Student: What surface does this 66-residue minibinder cover on its target, an NADPH-dependent FMN reductase-like domain-containing protein from Bacillales?

The target sequence is: MTPPIHVLGLLGSLRQNSRTELALNRCLEAAQQEGAETSIFDARRSPLPFCDGRDDQSLYPEAVHELRRQVAQTDALVFASPEYIGSYSAAIKNMLDFLGPDHLRGKIAGVIGVAADHSASNTVYHLSNILLRCGCWVVPIHAQIPASEIIFQQPDSASAQKLLSILDALGRDIVVTVHRHHSSKSKA

The starting binder is: MAFTREELRFVAMQLFYLAGPREFNRALGLNPDLDGYDEDAVVDFLATPEGTEAFVDLRNRILDRA

A model of the two together, with the target as the first chain:
């Protein structure tokens, strides 16, 4: 029996009980239903300094080393960010600044953007392009979660169910993509 | 799972960037000497079962060498 694949969520909101966290959890639940193990790196529990470009990285705090270790050990990632001022959060970008191509090349990634009252399309497209530059394959399901209050206050509405189904599809397709890649390697 | 046309445009863009023009065009049955592609034609092809198989194979080759 092969070990289950692992999907790591990167949470770009520092707010307690954020809509971004709820969206990320929904996506990861779908990945679990597809057979994955999941975890979340949460900068509220493991605070990161600003990346300062230092030469001696041994002086980075444990949170940076832990982030890199979790990324190294995962098959796929999900980057979830609120849309702040027309783009992704500083928190998610700071995680990316400690990772870059050196840690992300060849990884399979998903992206979730969350906004309260309008489309989160800028967040999704901006993060997707950063990850492509890092050498990731970005699953093309664009989880742009507008009006996030509707999803979580009125989950039975048709519009909420449509948005929740996008998060489910993203989680499922991430796992399927990893399985298809692993299966292609075993045929070599 | 079926992708929307917008999602397939993003698939094409990723394949082109990560594989480069020659490998992208060859994998999709196009002239490998082209340095671009017809977006609508490629998206139409990717939406077919044959096109889906081609893009998954190319993606896996990209991932294998990363």
């Amino acid at each position: 029996m092969t070990p289950p694949i692992h999907v790591l969520g990167l949470l770009g909101s520092l707010r307690q009980n954020s809509r971004t966290e709820l969206a990320l959890n929904r996506c990861l639940e779908a990945a679990q239903q597809e057979g994955a193990e999941t975890s979340i790196f949460d900068a509220r529990r493991s605070p990161l300094p600003f990346c300062d470009g230092r030469d001696d990285q041994s002086l980075y705090p444990e949170a940076v080393h832990e982030l890199r270790r979790q990324v190294a050990q995962t098959d796929a990632l999900v980057f979830a960010s609120p849309e702040y001022i027309g783009s992704y959060s500083a928190a998610i970008k700071n995680m990316l600044d400690f990772l870059g191509p050196d840690h992300l090349r060849g990884k399979i990634a998903g992206v979730i953007g969350v906004a309260a009252d309008h489309s989160a399309s800028n967040t999704v497209y901006h993060l997707s392009n950063i990850l492509l530059r890092c050498g990731c394959w970005v699953v093309p399901i664009h989880a742009q979660i507008p009006a996030s209050e509707i999803i979580f206050q009125q989950p039975d509405s048709a519009s909420a169910q449509k948005l929740l189904s996008i998060l489910d599809a993203l989680g499922r397709d991430i796992v399927v993509t990893v399985h298809r890649h692993h299966s292609s390697k075993s045929k070599a | 799972m079926a992708f929307t046309r917008e999602e397939l445009r993003f698939v094409a863009m990723q394949l082109f960037y990560l594989a480069g023009p020659r490998e992208f065009n060859r994998a999709l049955g196009l002239n490998p000497d082209l340095d671009g592609y017809d977006e609508d034609a490629v998206v139409d092809f990717l939406a077919t079962p044959e096109g889906t198989e081609a893009f998954v194979d190319l993606r896996n080759r990209i991932l294998d060498r990363a």

Tutor: Binder helix 1 lies across a largely hydrophobic patch formed by target L132, W137, V138 and P140. Binder helix 4 also meets W137 and follows the target helix bearing T177 and H181. Every residue numbered above 100 belongs to the target. All structures and binding effects here are computational predictions, not measurements.

Student: Is V to T at binder position 56 likely to gain or lose affinity?

Tutor: Likely neither; predicted affinity holds. Either side chain on helix 4 only grazes target R180. Binder N60 gains a hydrogen bond to S184 without evident benefit, so the start remains the working design.

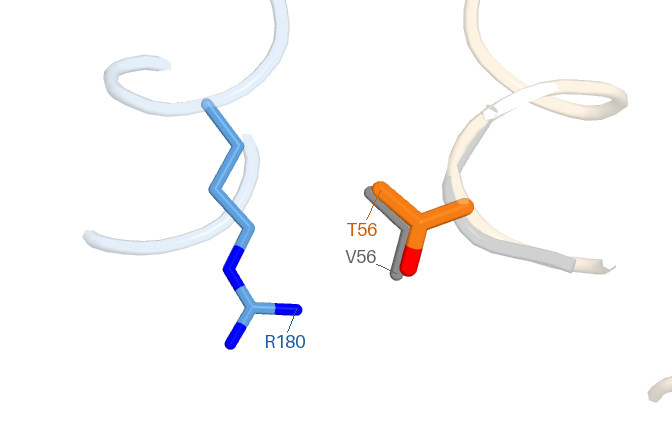
V to T at position 56 beside target R180, with the old side chain gray, the new one orange and target residues blue. Only one of the repeated predictions is pictured each time, with dashes for its possible hydrogen bonds; the description keeps to bonds found in a majority of the models.

Student: Is the variant with Q to L at position 14 going to bind worse?

Tutor: Yes, far worse in the prediction. On helix 1, Q14 nestles against target L132, W137 and V138 and hydrogen-bonds to the V138 backbone. Leucine cannot make that bond, which may be why the variant has no reliable placement.

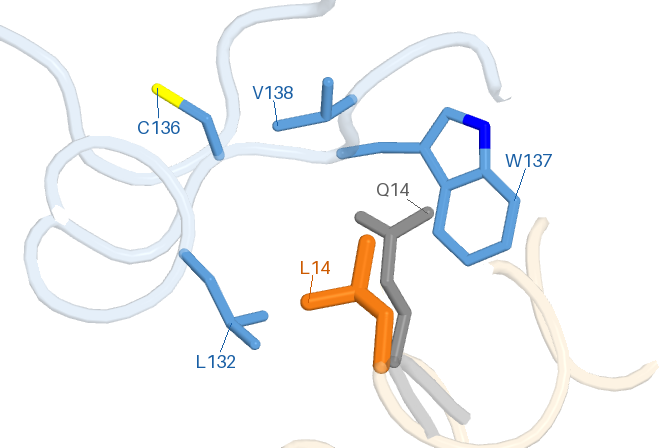
Q to L at position 14, laid onto the earlier pose, with target L132, W137 and V138.

Student: Does A to N at position 66 render the binder less effective?

Tutor: No, it is predicted to be about equally effective. This terminal loop residue keeps target R105 and adds G106, apparently a peripheral contact. Alanine stays.

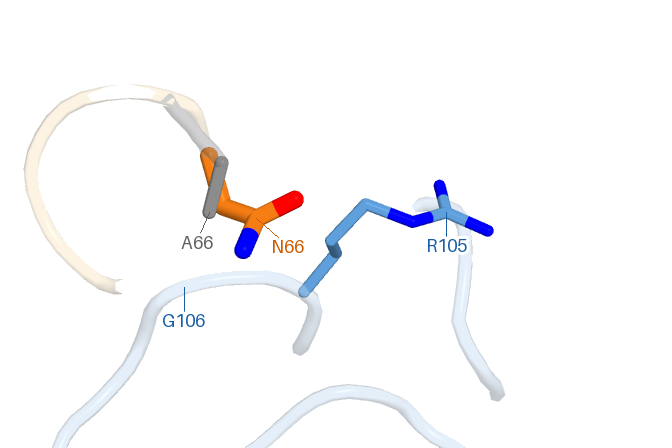
A to N at position 66, with target R105 and G106.

Student: Would F to W at position 55 disrupt binding?

Tutor: No, it enhances predicted binding and enters the working design. Both rings reach from helix 4 to target W137, and binder V11 now touches W137 too. The larger indole plausibly tightens this hydrophobic cluster.

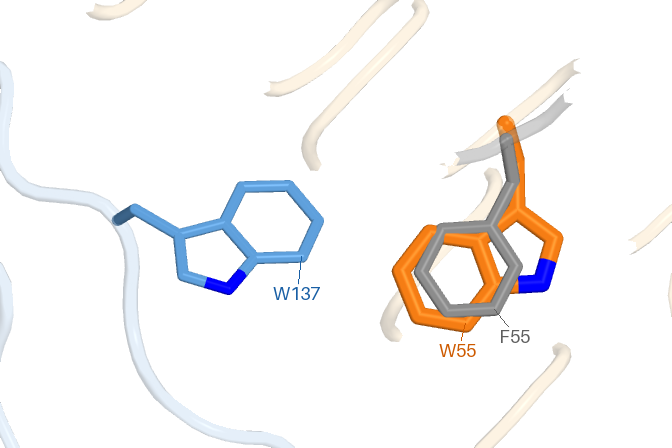
F to W at position 55, with target W137.

Student: Does the binder do better with Y to W at position 17?

Tutor: No, modelled binding is worse, so tyrosine stays. Either ring on helix 1 rests against target L132 and R133, while binder V56 loses its contact with R180. These contacts do not clearly explain the drop.

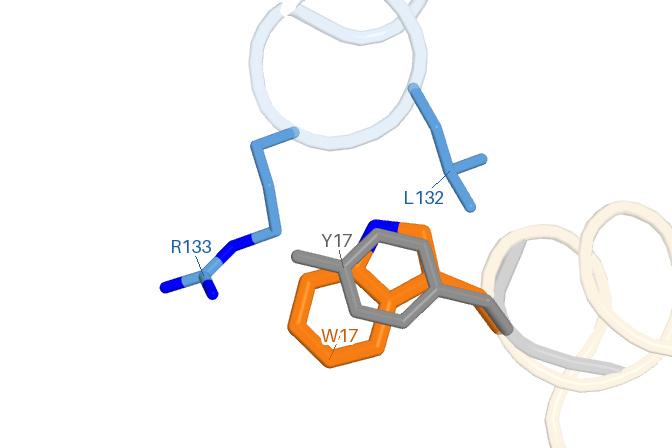
Y to W at position 17, with target L132 and R133.

Student: Should E to L at position 6 raise or lower affinity?

Tutor: Probably neither; computed affinity holds, and glutamate stays. E6, on helix 1, hydrogen-bonds to target Y125 in the starting model but only brushes Y125 and H142 in the working design. Leucine makes no lasting contact, and there seems little to lose.

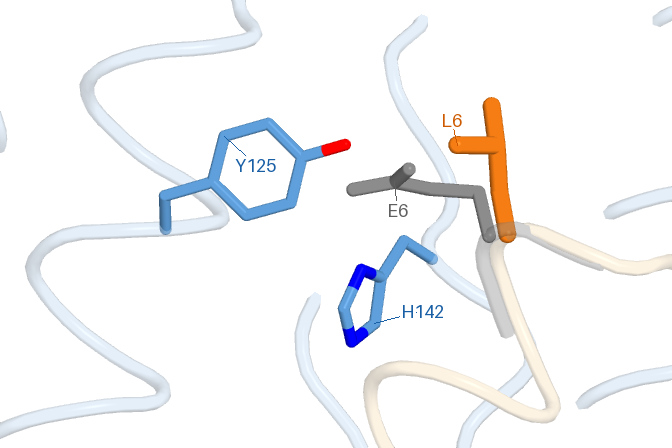
E to L at position 6, with target Y125 and H142.

Student: Is the variant with R to H at position 59 going to bind worse?

Tutor: Yes, it is expected to, so arginine stays. From helix 4, R59 lies against target W137 and T177, despite the like charge of R180 nearby. The shorter histidine keeps only W137. Binder M13 gains L132, but V11 loses W137 and Y17 loses R133, so reduced packing may be responsible.

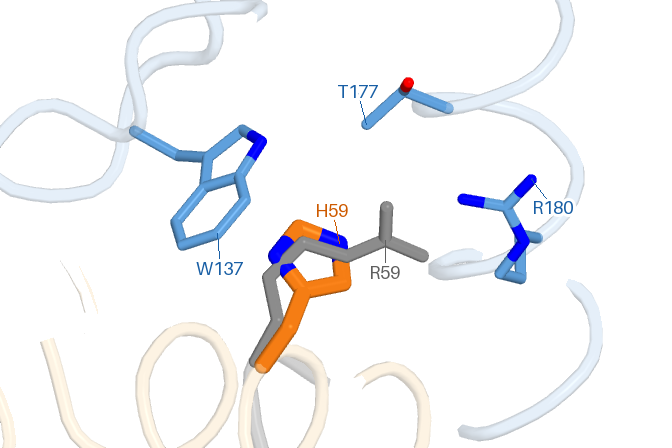
R to H at position 59, with target W137, T177 and R180.

Student: Do E to R at position 7 and T to E at position 52 together make the binder less effective?

Tutor: No, more effective by prediction, and both join the working design. On helix 1, R7 keeps target P140 and adds I141. On helix 4, E52 forms a salt bridge with R180, where threonine has no stable contact. Binder M13 also gains L132, and L18 gains G135. The charge pairing looks favorable, but neither swap can be credited alone.

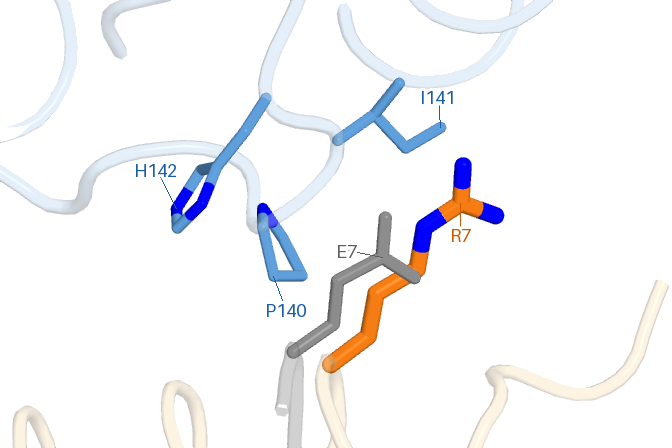
E to R at position 7, with target P140, I141 and H142.

Student: Would V to Q at position 11 disrupt binding?

Tutor: Yes, predicted binding is severely disrupted. V11, on helix 1, sits against target W137 and P140, whereas the glutamine variant cannot be placed with confidence. A longer, polar side chain probably fits this nonpolar spot poorly.

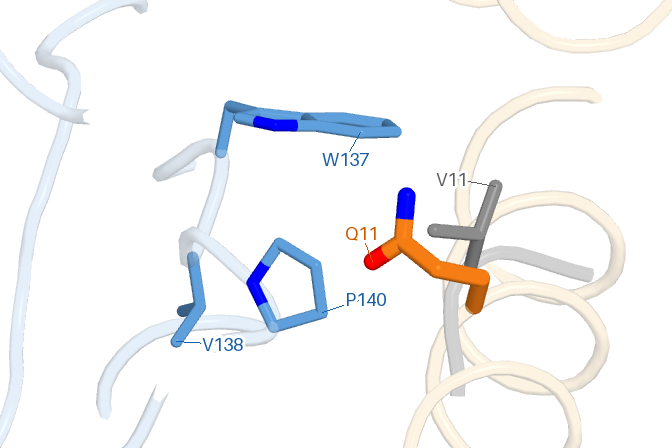
V to Q at position 11, with target W137, V138 and P140.

Student: Is binding better with L to V at position 18 plus L to Y at position 63?

Tutor: No, it is computed to be far worse. L18 on helix 1 meets target L132 and G135, and L63 on helix 4 meets G106, I108 and H181. The variant has no trustworthy bound arrangement. Valine may fall short or tyrosine may crowd its site, but their effects cannot be separated.

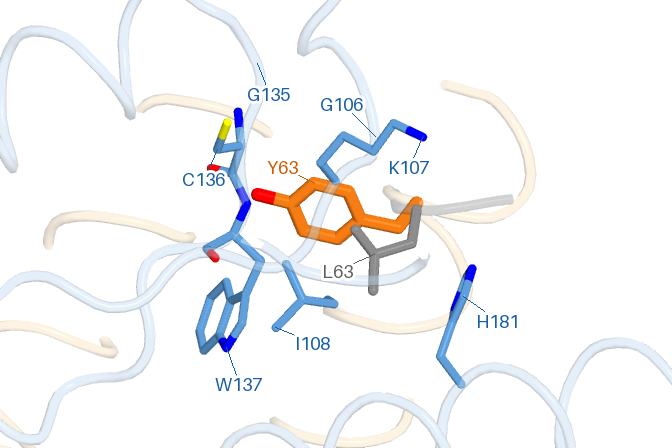
L to Y at position 63, with target residues including G106, I108 and H181.

Student: Is F to Y at position 3 likely to gain or lose affinity?

Tutor: A gain is predicted, and the working design takes it. This loop residue keeps target P140, trades I141 for D173, and hydrogen-bonds to that aspartate. The added hydroxyl seems well suited to the polar edge of a hydrophobic patch.

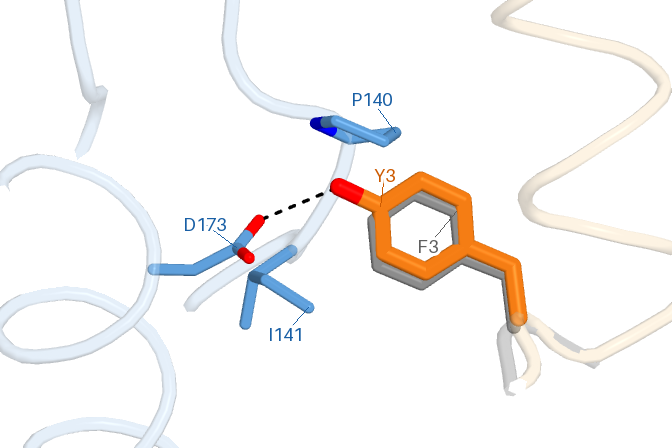
F to Y at position 3, with target P140, I141 and D173.

Student: Will the variant with Q to I at position 14 bind worse?

Tutor: Yes, far worse, as modelled. Isoleucine still touches target L132, W137 and V138 but lacks the hydrogen bond to the V138 backbone. Together with the leucine result, this suggests that packing cannot replace that bond.

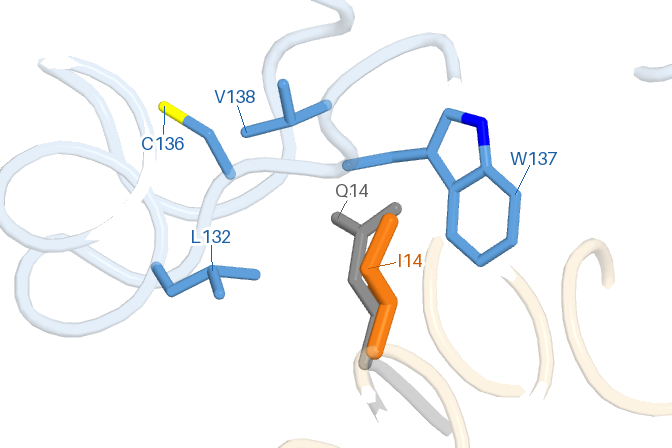
Q to I at position 14, with target L132, W137 and V138.

Student: Does N to T at position 60 render the binder less effective?

Tutor: No, expected binding is about equal, and asparagine stays. This helix 4 position keeps target S184 but loses H181. Binder D64 also loses its hydrogen bond to H181, while L63 gains W137. These shifts appear minor or offsetting.

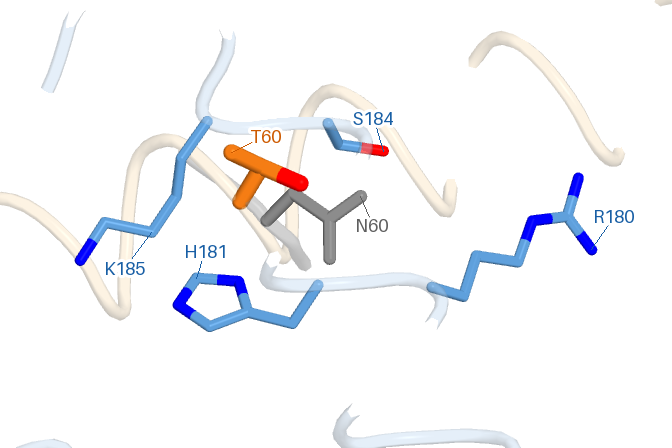
N to T at position 60, with target R180, H181, S184 and K185.

Student: Would Y to M at position 17 with R to F at position 59 disrupt binding?

Tutor: No, predicted binding looks undisturbed, and the working design stands. Methionine loses target R133 and only skims L132, while phenylalanine keeps W137 and T177, adds packing with R180 and H181, and removes the like-charge pairing. Binder L63 loses G106, and D64 loses K185. A gain at one position might mask a loss at the other.

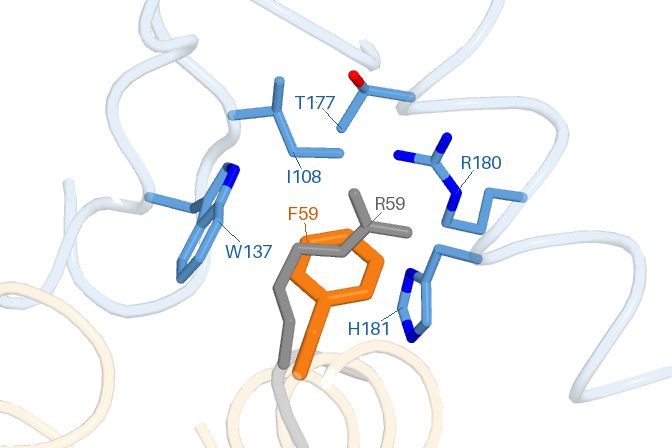
R to F at position 59, with target W137, T177, R180 and H181.

Student: Does the binder do better with Q to F at position 14 and L to Q at position 63?

Tutor: No, its predicted binding is far worse, with no dependable placement. Phenylalanine cannot supply the Q14 hydrogen bond to target V138, and glutamine puts a polar group where L63 meets G106, I108 and H181. Either or both could be responsible.

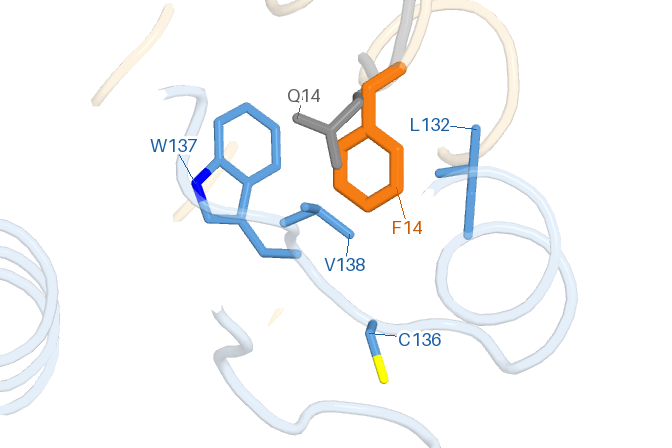
Q to F at position 14, laid onto the earlier pose, with target L132, W137 and V138.

Student: Is R to Y at position 7 likely to gain or lose affinity?

Tutor: Likely neither; modelled affinity holds, so arginine stays. Y7 keeps target P140 and I141 and hydrogen-bonds to D173. Binder Y3, however, leaves D173 and P140 and bonds to R180, so the new contact looks more like an exchange than an addition.

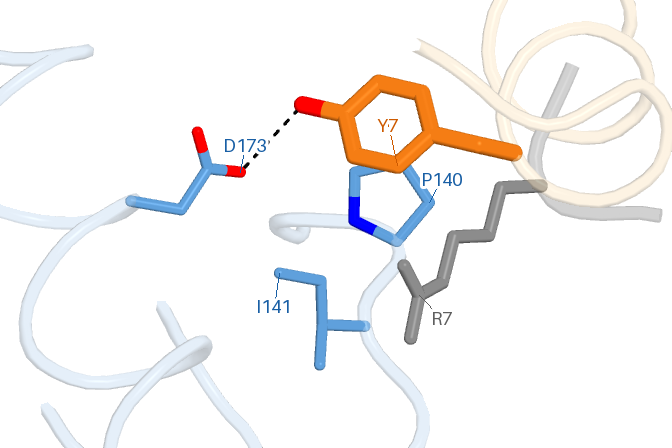
R to Y at position 7, with target P140, I141 and D173.

Student: Which design ranks best overall?

Tutor: The one combining F to Y at position 3, E to R at position 7, T to E at position 52 and F to W at position 55. It is predicted to bind far better than the start, with a confidently modelled interface.

Its sequence is: MAYTRERLRFVAMQLFYLAGPREFNRALGLNPDLDGYDEDAVVDFLATPEGEEAWVDLRNRILDRA

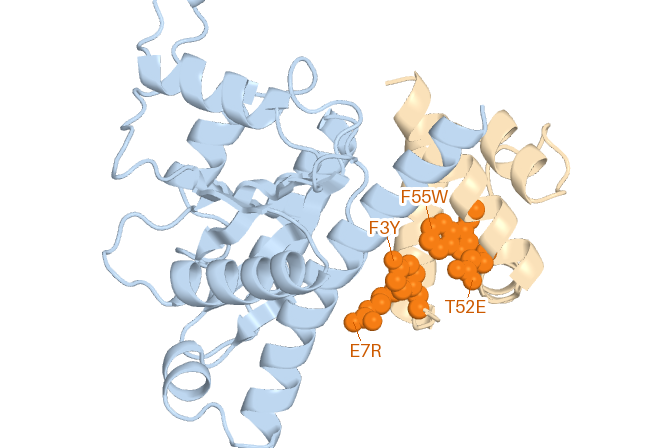
The final complex, with the target pale blue, the binder pale orange and side chains that differ from the start as orange spheres.

Student: What does this target want from a binder?

Tutor: The predictions favor glutamine at binder position 14, bonded to the target V138 backbone amid nonpolar packing from F10, V11, L15 and L18. Around target W137, they favor tryptophan at 55 and a side chain at 59 that also reaches T177. At the edges, they favor tyrosine at 3 for D173, and R7 together with E52, which pairs with R180. Positions 6, 56, 60 and 66 tolerate the swaps tried without improving.

They argue against hydrophobic replacements at 14, glutamine in place of the compact valine at 11, tryptophan at 17 and histidine at 59. The leucines at 18 and 63 also look worth keeping, though that evidence comes only from paired swaps.